# Walking Through Antibody Mutations Against a Biotin/Lipoyl-Containing Protein

The target was a biotin/lipoyl-containing protein from *Mesorhizobium*; the sequence shown may be one domain of it.

Target sequence: MRSTLKMPKVGDAVDEVVINDIQAKIGAKVVEGQTLFVVETDKSQVEIPAPFGGTVVEILIAVGDDVKTGAPTLVLEV

Starting antibody, heavy then light variable domain, with residues numbered sequentially along each chain: VH: EVQLVESGGGLVQPGGSLRLSCAASGFTFNDYFIHWVRQAPGKGLEWVASILPYDGSTSYADSVKGRFTISADTSKNTAYLQMNSLRAEDTAVYYCARVHLPDEKEVDISVAALGYWGQGTLVTVSS VL: DIQMTQSPSSLSASVGDRVTITCRASQSVYDYFAWYQQKPGKAPKLLIYSADTLESGVPSRFSGSRSGTDFTLTISSLQPEDFATYYCQQSIEYPWTFGQGTKVEIK

Co-folded model of the target and the binder:
């Protein structure tokens, strides 16, 4: 089954983040809790962890993108 | 299908020890945290400990630090909770649990919630 | 540690009633929040994750919402199988913490 992961809310007043780093690799297995990518807010950098294990099959974001809360980020095969 | 089966509960005297097991099947054991959650008779739920078998990362509730040790044996797909220096307050049903896997095509990353639970095993600490 | 405070601790209701249970987090947990149902002698059952999203197989009469640090579970028309204890839980940080529970009883 494929699951598209949406950008989580990272702050009460934060509706949009900038992608600082993408650690997930297409074809790689990730485990629950593993950092998928790092986002930047006006205050800090936030690591975004995998919510469950799976294999990365698609990455929908790029470093430097402005990404809104709820926007698609990557696809896991679970 | 994902299954979690606890065992090892029983009656033990204060100061005693007991080891609980959580046998897992239907998923890649190394890839997910296993959580222990307990419930004293007539009381609410209390998180106890967690382990990620992949790298051995552990976390413990303050109420059990120094007395309980969580571990995993990846060759047996089994997590363990070693409980030492048991107290009457440790009397509870002990559940092991894992995060759910939503069957939605699009999910928020904040989805981490306990969707898979074992049946529980009763630990009674009484003289 | 993040304290989760549920209200009420118990309630009595009739089949068909609208039931509302609230949970307040002592600090922001955003949508790292879930509701569970537990019947006597059984393990908890996940109802709602990400504050407002129904777990598969959960009836549509259940709904969840968030306003800041206040979370609400609503049962729009209570059914006989809904008499149970309900728990909220935050998952943003360890120690993961649960509310004290809300027991829903037959009036």
């Amino acid at each position: 089954m494929r699951s598209t992961l949406k950008m989580p809310k990272v702050g009460d007043a934060v509706d949009e983040v900038v992608i600082n780093d993408i650690q997930a690799k297409i074809g790689a297995k990730v485990v629950e809790g593993q950092t998928l990518f790092v986002v930047e807010t006006d205050k800090s950098q936030v690591e975004i962890p995998a919510p469950f294990g799976g294999t990365v099959v698609e990455i929908l974001i790029a470093v430097g993108d402005d990404v809104k809360t709820g926007a698609p980020t990557l696809v896991l095969e679970v | 299908e994902v299954q979690l089966v606890e065992s090892g509960g029983g009656l033990v005297q204060p100061g005693g020890s007991l080891r609980l097991s959580c046998a897992a099947s239907g998923f890649t054991f190394n890839d997910y945290f296993i959580h222990w959650v307990r419930q004293a008779p007539g009381k609410g739920l209390e998180w106890v400990a967690s382990i990620l078998p992949y790298d051995g990362s552990t976390s413990y509730a303050d109420s059990v630090k120094g007395r309980f040790t969580i571990s995993a044996d990846t060759s047996k797909n089994t997590a363990y909770l070693q409980m030492n220096s048991l107290r009457a307050e440790d009397t509870a049903v002990y559940y092991c649990a894992r995060v759910h896997l939503p069957d939605e095509k699009e999910v928020d990353i904040s989805v981490a919630a306990l969707g898979y639970w074992g049946q529980g095993t009763l630990v009674t600490v009484s003289s | 540690d993040i304290q989760m405070t549920q209200s009420p601790s118990s309630l009595s209701a009739s089949v068909g009633d609208r039931v509302t249970i609230t949970c307040r987090a002592s600090q922001s947990v955003y949508d790292y929040f879930a509701w569970y149902q537990q019947k006597p002698g059984k393990a908890p059952k996940l109802l709602i994750y990400s504050a407002d999203t129904l777990e598969s197989g959960v009836p549509s009469r259940f709904s969840g919402s968030r306003s800041g640090t206040d979370f609400t579970l609503t049962i729009s028309s209570l059914q006989p199988e809904d008499f149970a204890t309900y728990y909220c839980q935050q998952s943003i940080e360890y120690p993961w913490t649960f509310g004290q529970g809300t027991k829903v009883e037959i009036k």

Structures and outcomes alike were computed, not measured: each verdict on binding comes from judging the interface in a predicted structure.

## Heavy p.Leu52Thr

The first mutation replaced heavy Leu52, in the CDR-H2 loop, with threonine. In the starting design, which served as the first current lead, Leu52 made only light contact with target Val31 and Glu32.

Predicted binding was reduced, so the lead stayed as it was. Thr52 kept a light touch on Val31 but lost Glu32. Nearby, heavy Asp31 no longer packed against Val31, nor heavy Tyr32 against Glu32. A likely reason is that threonine, smaller and more polar than leucine, was a poorer neighbor for the greasy Val31.

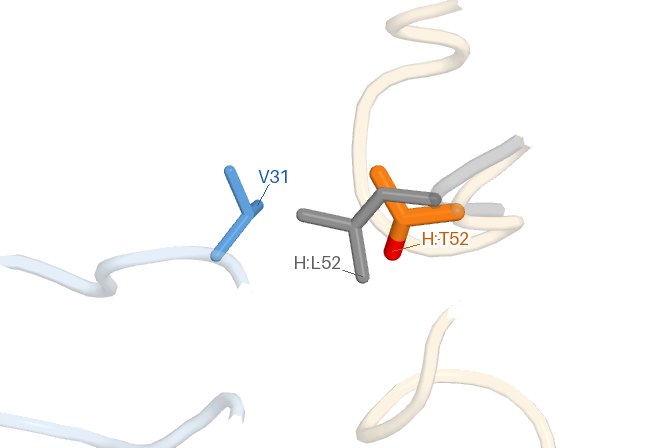
Heavy p.Leu52Thr near target Val31, with the old side chain in gray, the new one in orange, the target in blue, and the old binder laid onto the new pose. Throughout, dashed lines are the polar contacts of just the one model drawn; only those that persist from model to model count as bonds in the text.

## Heavy p.His35Arg

Heavy His35 sits in CDR-H1, where it lightly touched target Glu32. This mutation made it arginine.

The change was predicted to stabilize the complex, and the mutant became the current lead. Arg35 formed a salt bridge with Glu32, while heavy Tyr32 gave up its packing on that same residue. The probable benefit was charge: arginine is reliably positive and Glu32 is negative, whereas histidine is often neutral.

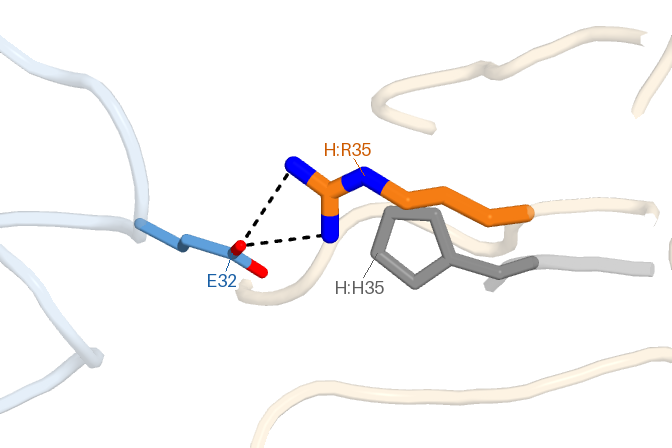
Heavy p.His35Arg beside target Glu32.

## Heavy p.Val107Trp

Heavy Val107, in the long CDR-H3 loop, made backbone-to-backbone hydrogen bonds with target Thr4 and Lys6, and its side chain packed on Phe52. The mutation put tryptophan there.

Predicted affinity fell, and the lead was kept. This happened although Trp107 retained both backbone bonds and reached more of the target: Ser3, Thr4, Leu5, Pro51, Phe52 and Leu76. Heavy Ile109, two residues along, lost its packing on Leu5 and Lys6 and its backbone hydrogen bond with Lys6. Perhaps the bulky ring displaced Ile109, so that new contacts were bought with established ones.

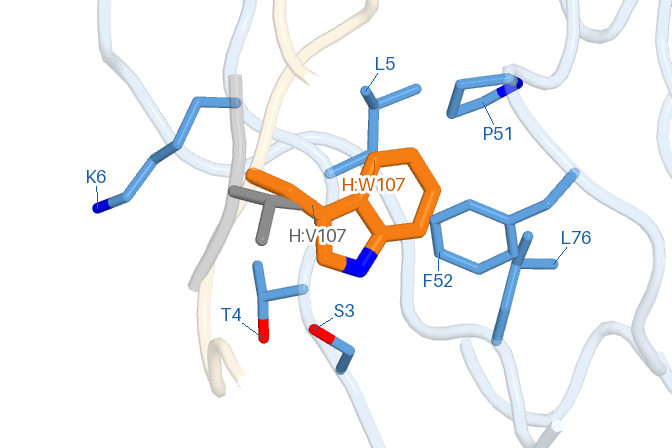
Heavy p.Val107Trp among target Ser3, Thr4, Leu5, Lys6, Pro51, Phe52 and Leu76.

## Heavy p.Leu52Val + heavy p.Tyr54Val

Both mutations fell in CDR-H2. Leu52 lightly touched target Val31 and Glu32; Tyr54 packed more firmly on Val31.

The pair was expected to hurt binding, and the mutant was set aside. Val52 had no steady contact with the target, and Val54 only grazed Val31. Heavy Tyr32 also lost the hydrogen bond from its side chain to the backbone of target Gly53. Valine is smaller than either leucine or tyrosine, so both replacements may simply have been too short. How the loss divides between them is unknown.

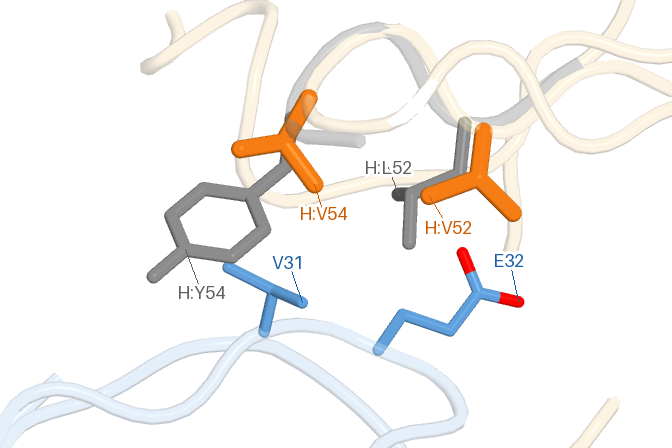
Heavy p.Leu52Val and p.Tyr54Val near target Val31 and Glu32.

## Heavy p.Pro102Ala + heavy p.Lys105Tyr

These two mutations lay in CDR-H3. Pro102 packed on target Phe52, while Lys105 contributed a backbone-to-backbone hydrogen bond with Thr4.

A large predicted loss followed, leaving the lead in place. Ala102 made only slight contact with Met1, Ser3 and Phe52. Tyr105 kept the backbone bond, as a change of side chain often allows. The shrunken surface at position 102 is one plausible cause, since alanine offers Phe52 less to pack against, but the pair does not separate it from any effect of Tyr105.

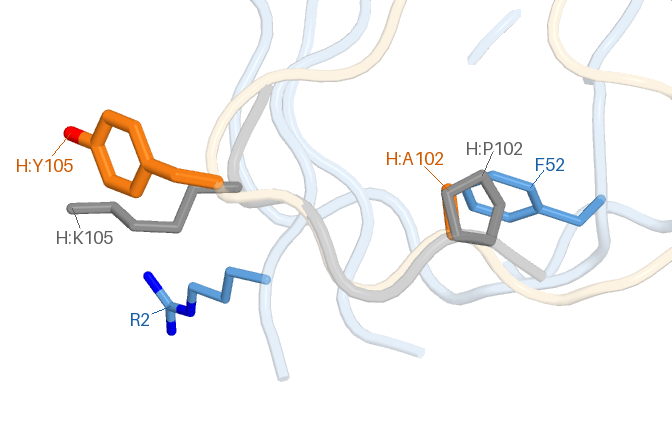
Heavy p.Pro102Ala and p.Lys105Tyr, with target Arg2 and Phe52 drawn.

## Heavy p.Glu104Ser + light p.Glu93Asp

Heavy Glu104, in CDR-H3, brushed against target Met1 and Ser3. Light Glu93, in CDR-L3, had no steady contact with the target.

Together the mutations were predicted to help, and this mutant became the current lead. Ser104 gained a hydrogen bond to target Ser3 through its own backbone, and heavy Asp31 added packing on Lys29. Light Asp93 still made no steady contact. The new bond may have contributed, though a backbone bond does not show that serine's side chain was needed, and the two mutations were never tested apart.

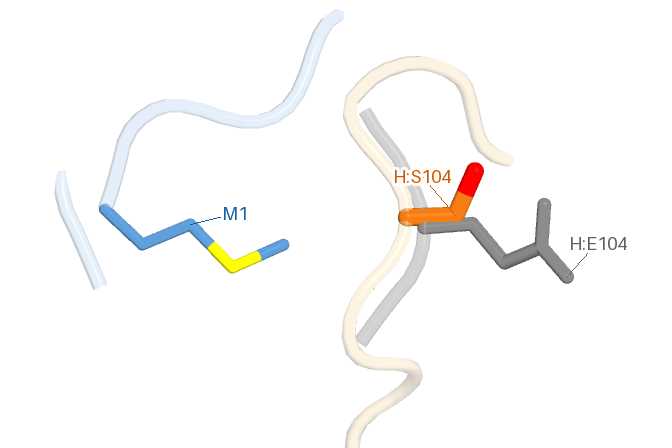
Heavy p.Glu104Ser near target Met1.

## Heavy p.Val99Glu

Heavy Val99 sits in CDR-H3 and packed on target Glu32. The mutation exchanged this small, greasy side chain for a negatively charged one.

Predicted binding dropped sharply, and the lead did not change. The predicted placement of the mutant was too uncertain for any new contacts to be read from it. A reasonable inference is repulsion: Glu99 would put a negative charge near the negative charge of Glu32.

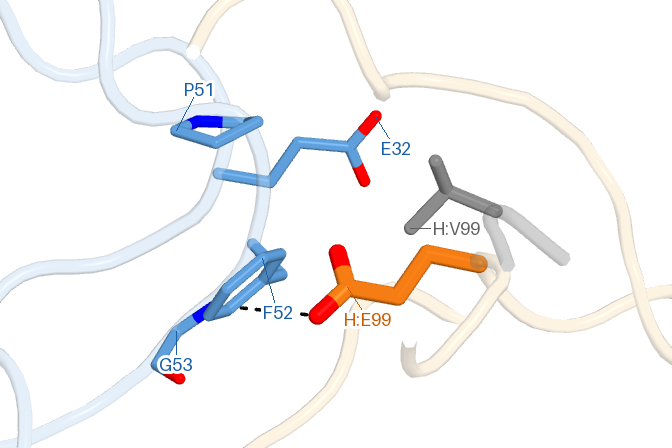
Heavy p.Val99Glu, with target Glu32, Pro51, Phe52 and Gly53 drawn.

## Heavy p.Tyr32Pro

In the current lead, heavy Tyr32 of CDR-H1 did two jobs. Its ring packed on target Phe52 and Gly53, and its side chain hydrogen-bonded to the backbone of Gly53. Proline took its place.

The complex was predicted to be strongly destabilized, and the mutant was dropped. Pro32 made only faint contact with Glu32. Neighboring Asp31 lost its packing on Lys29 and Val31, although heavy Leu52 gained some on Val31. Proline has neither an aromatic ring nor a polar side-chain group, so it probably could not do either of tyrosine's jobs.

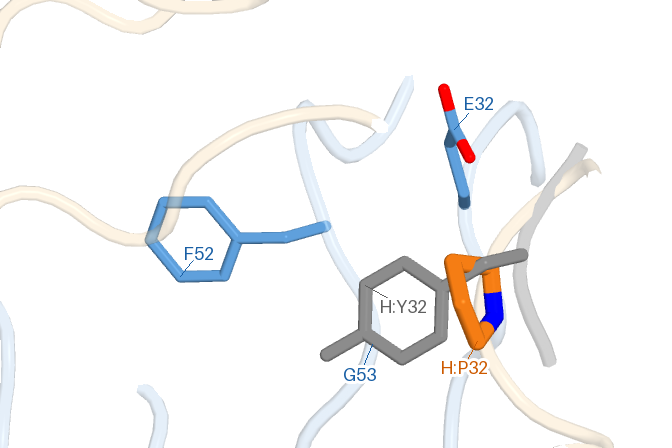
Heavy p.Tyr32Pro near target Glu32, Phe52 and Gly53.

## Heavy p.Asp31Ser

Heavy Asp31, also in CDR-H1, formed a salt bridge with target Lys29, packed on Lys29 and Val31, and shared a backbone-to-backbone hydrogen bond with Glu32. Here it became serine.

This was a predicted loss, and the lead stood. Ser31 kept both the packing on Val31 and the backbone bond with Glu32; what disappeared was everything involving Lys29. That makes the missing negative charge the likeliest explanation, as serine is polar but cannot form a salt bridge.

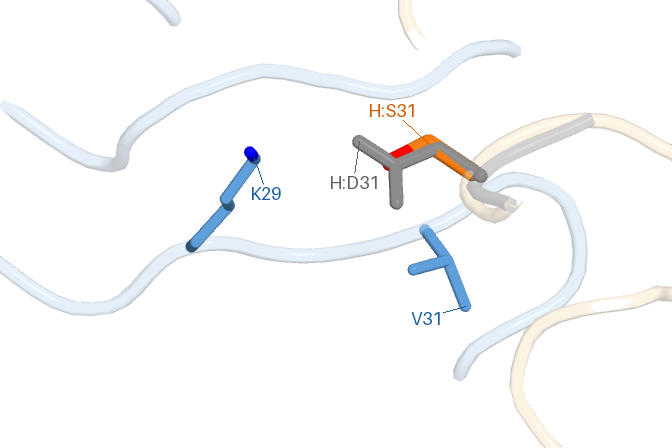
Heavy p.Asp31Ser beside target Lys29 and Val31.

## Heavy p.Arg35His + light p.Tyr30Phe

The heavy-chain mutation restored the starting histidine in place of Arg35, which held a salt bridge with target Glu32. The other, in CDR-L1, altered light Tyr30, whose side chain packed on Lys9, Val10, Gly11 and Asp12.

Predicted affinity fell steeply, so neither mutation was carried forward. His35 only lightly touched Glu32. Light Phe30 still packed on Lys9, Val10 and Gly11 but not on Asp12. Losing the Arg35 charge pair probably mattered, in keeping with the earlier exchange in the opposite direction; the share due to Phe30 cannot be isolated.

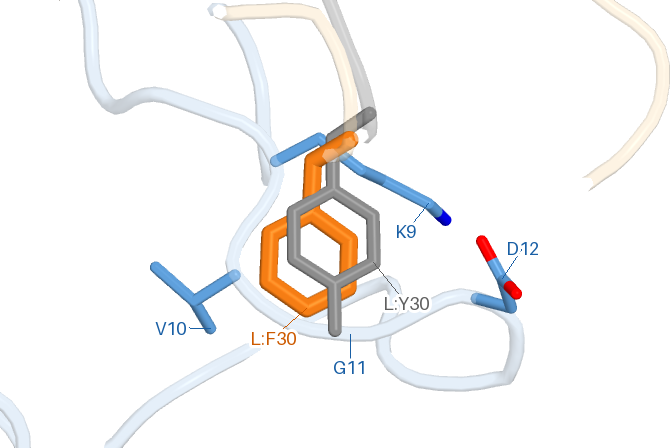
Light p.Tyr30Phe near target Lys9, Val10, Gly11 and Asp12.

## Heavy p.Tyr32Phe + heavy p.Arg35Tyr

Both mutations were in CDR-H1. Tyr32 packed on target Phe52 and Gly53 and bonded to the Gly53 backbone, while Arg35 paired with Glu32.

The double mutant was expected to bind much less well, and the lead remained. Phe32 still packed on Phe52, but its contacts with Gly53 were gone. Tyr35 hydrogen-bonded to Glu32 without offering a positive charge. Polarity was probably lost at one position and charge at the other, in proportions the pair cannot reveal.

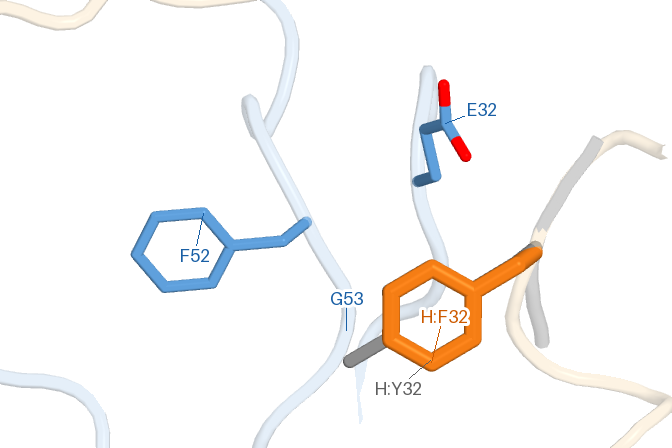
Heavy p.Tyr32Phe near target Glu32, Phe52 and Gly53.

## Heavy p.Ser104Asp + heavy p.Asp108Trp

In CDR-H3, Ser104 made its backbone hydrogen bond to target Ser3, and Asp108 lightly touched Lys6, Met7 and Pro8. The two were changed together.

A large predicted gain resulted, and this mutant became the current lead. Trp108 packed on Lys6, Met7, Pro8, Thr69 and Gly70, and heavy Glu106 gained packing on Thr4. Asp104, by contrast, lost the hydrogen bond and merely touched Ser3. Tryptophan's broad aromatic surface is the more likely source of the gain, but neither mutation was tried alone.

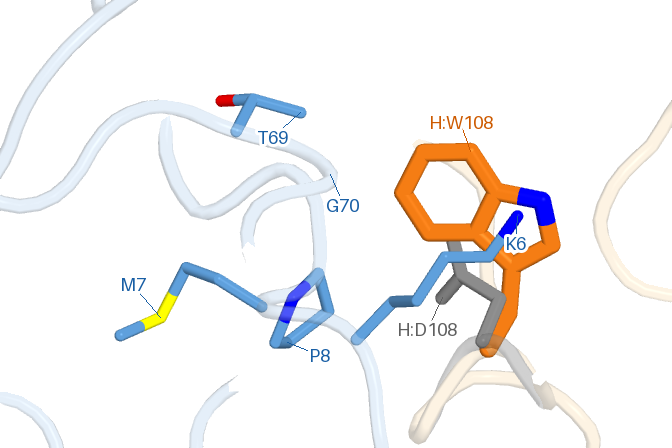
Heavy p.Asp108Trp among target Lys6, Met7, Pro8, Thr69 and Gly70.

## Heavy p.Lys105Leu + heavy p.Glu106Thr

Lys105 still shared its backbone-to-backbone hydrogen bond with target Thr4, and neighboring Glu106 packed on Thr4 and Lys6.

Predicted binding was greatly reduced, and the lead was retained. Yet Leu105 kept the backbone bond and Thr106 the same packing partners. The only contacts lost were elsewhere: heavy Ile109 on Pro51 and light Tyr32 on Pro8. These changes do not clearly explain so large a drop.

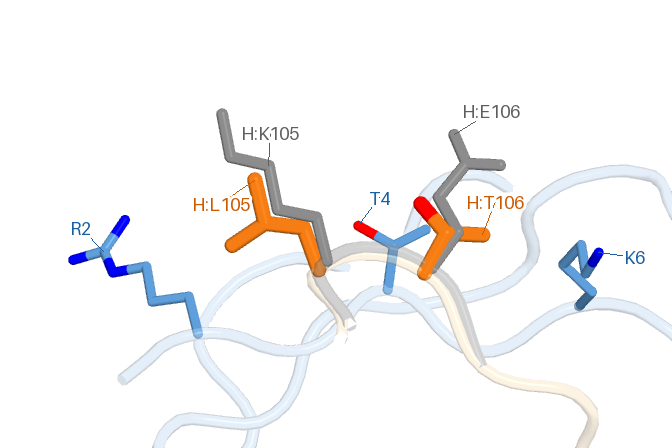
Heavy p.Lys105Leu and p.Glu106Thr, with target Arg2, Thr4 and Lys6 drawn.

## Heavy p.Pro102Lys

Position 102 was changed again, this time alone. Pro102 still packed on target Phe52, and lysine replaced it.

The mutation was predicted to weaken binding severely, and the lead held. Lys102 only skimmed Ser3 and Phe52, while contacts farther away also vanished, including the hydrogen bond from light Ser28 to Asp12. A flexible, charged chain was probably a poor substitute for proline's compact, greasy surface against Phe52.

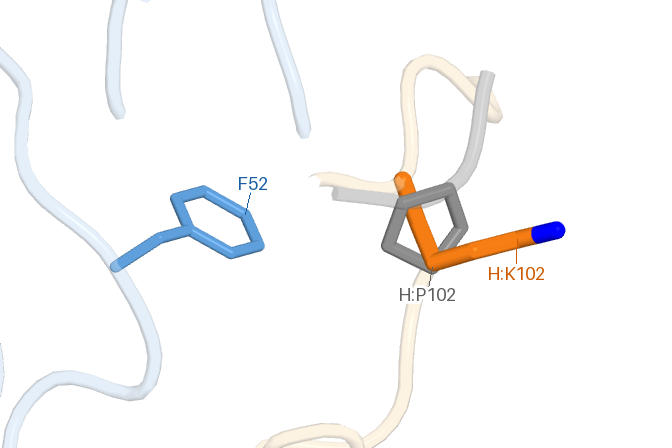
Heavy p.Pro102Lys near target Phe52.

## Light p.Tyr32Val

Light Tyr32, in CDR-L1, packed on target Pro8. It was replaced by valine.

A marked predicted loss came with this mutation, which was not kept. Val32 had no steady contact with the target, and heavy Glu106 stopped packing on Thr4. Valine is smaller and lacks an aromatic ring, so it likely could not cover Pro8 as tyrosine did.

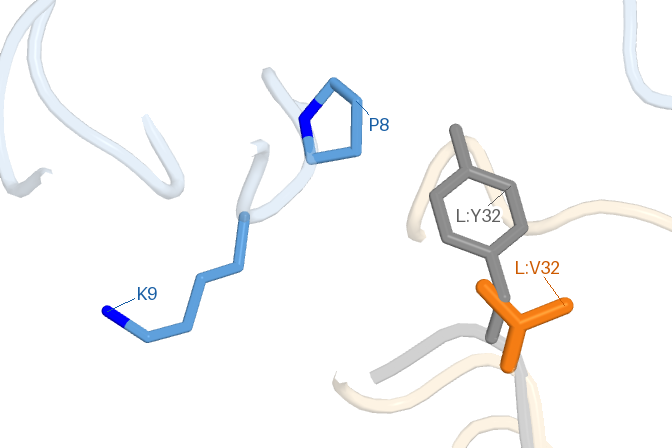
Light p.Tyr32Val, with target Pro8 and Lys9 drawn.

## The final design

The best design overall was the mutant that introduced heavy Trp108. Relative to the start, it carried heavy p.His35Arg + heavy p.Glu104Asp + heavy p.Asp108Trp + light p.Glu93Asp, and its predicted binding was far better.

Final sequence: VH: EVQLVESGGGLVQPGGSLRLSCAASGFTFNDYFIRWVRQAPGKGLEWVASILPYDGSTSYADSVKGRFTISADTSKNTAYLQMNSLRAEDTAVYYCARVHLPDDKEVWISVAALGYWGQGTLVTVSS VL: DIQMTQSPSSLSASVGDRVTITCRASQSVYDYFAWYQQKPGKAPKLLIYSADTLESGVPSRFSGSRSGTDFTLTISSLQPEDFATYYCQQSIDYPWTFGQGTKVEIK

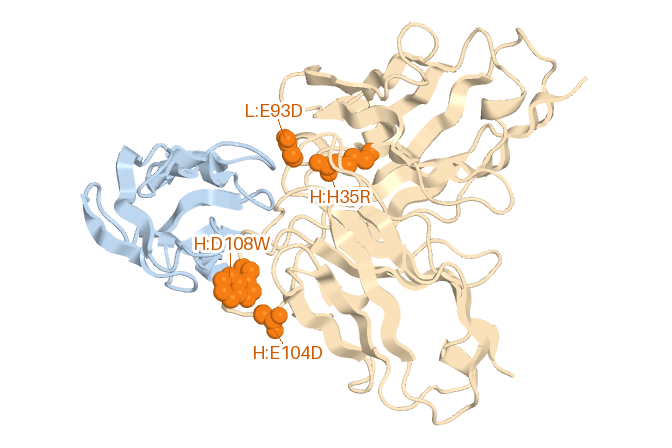
The whole final complex, with the target in pale blue, the binder in pale orange, and side chains that differ from the start as orange spheres.

## What this target wants from a binder

The predictions favored matching charges along target residues 29 to 32. Heavy position 31 called for a negative side chain facing Lys29, and position 35 for a positive one facing Glu32. Heavy Val99 was best left uncharged, above all not negative.

Around target Phe52 and Gly53, they favored tyrosine at heavy 32, which combines a ring with a polar group, and proline at heavy 102. At heavy 52 and 54, leucine and tyrosine suited Val31 better than the smaller replacements tried, though position 54 was tested only in a pair.

Along Thr4 and Lys6, the CDR-H3 backbone carried much of the contact. Valine at heavy 107 was preferred to a bulky tryptophan that disturbed Ile109. Lys105 and Glu106 also seem best kept, but only combined mutations support that.

Near Lys6, Met7, Pro8, Thr69 and Gly70, a broad aromatic at heavy 108 looked favorable, with the caveat that position 104 changed alongside it. Light Tyr32 earned its place on Pro8; light Tyr30 probably deserves caution too, though its effect was never isolated. The general lesson is to pair charges, fill greasy patches without crowding neighbors, and not to count contacts alone.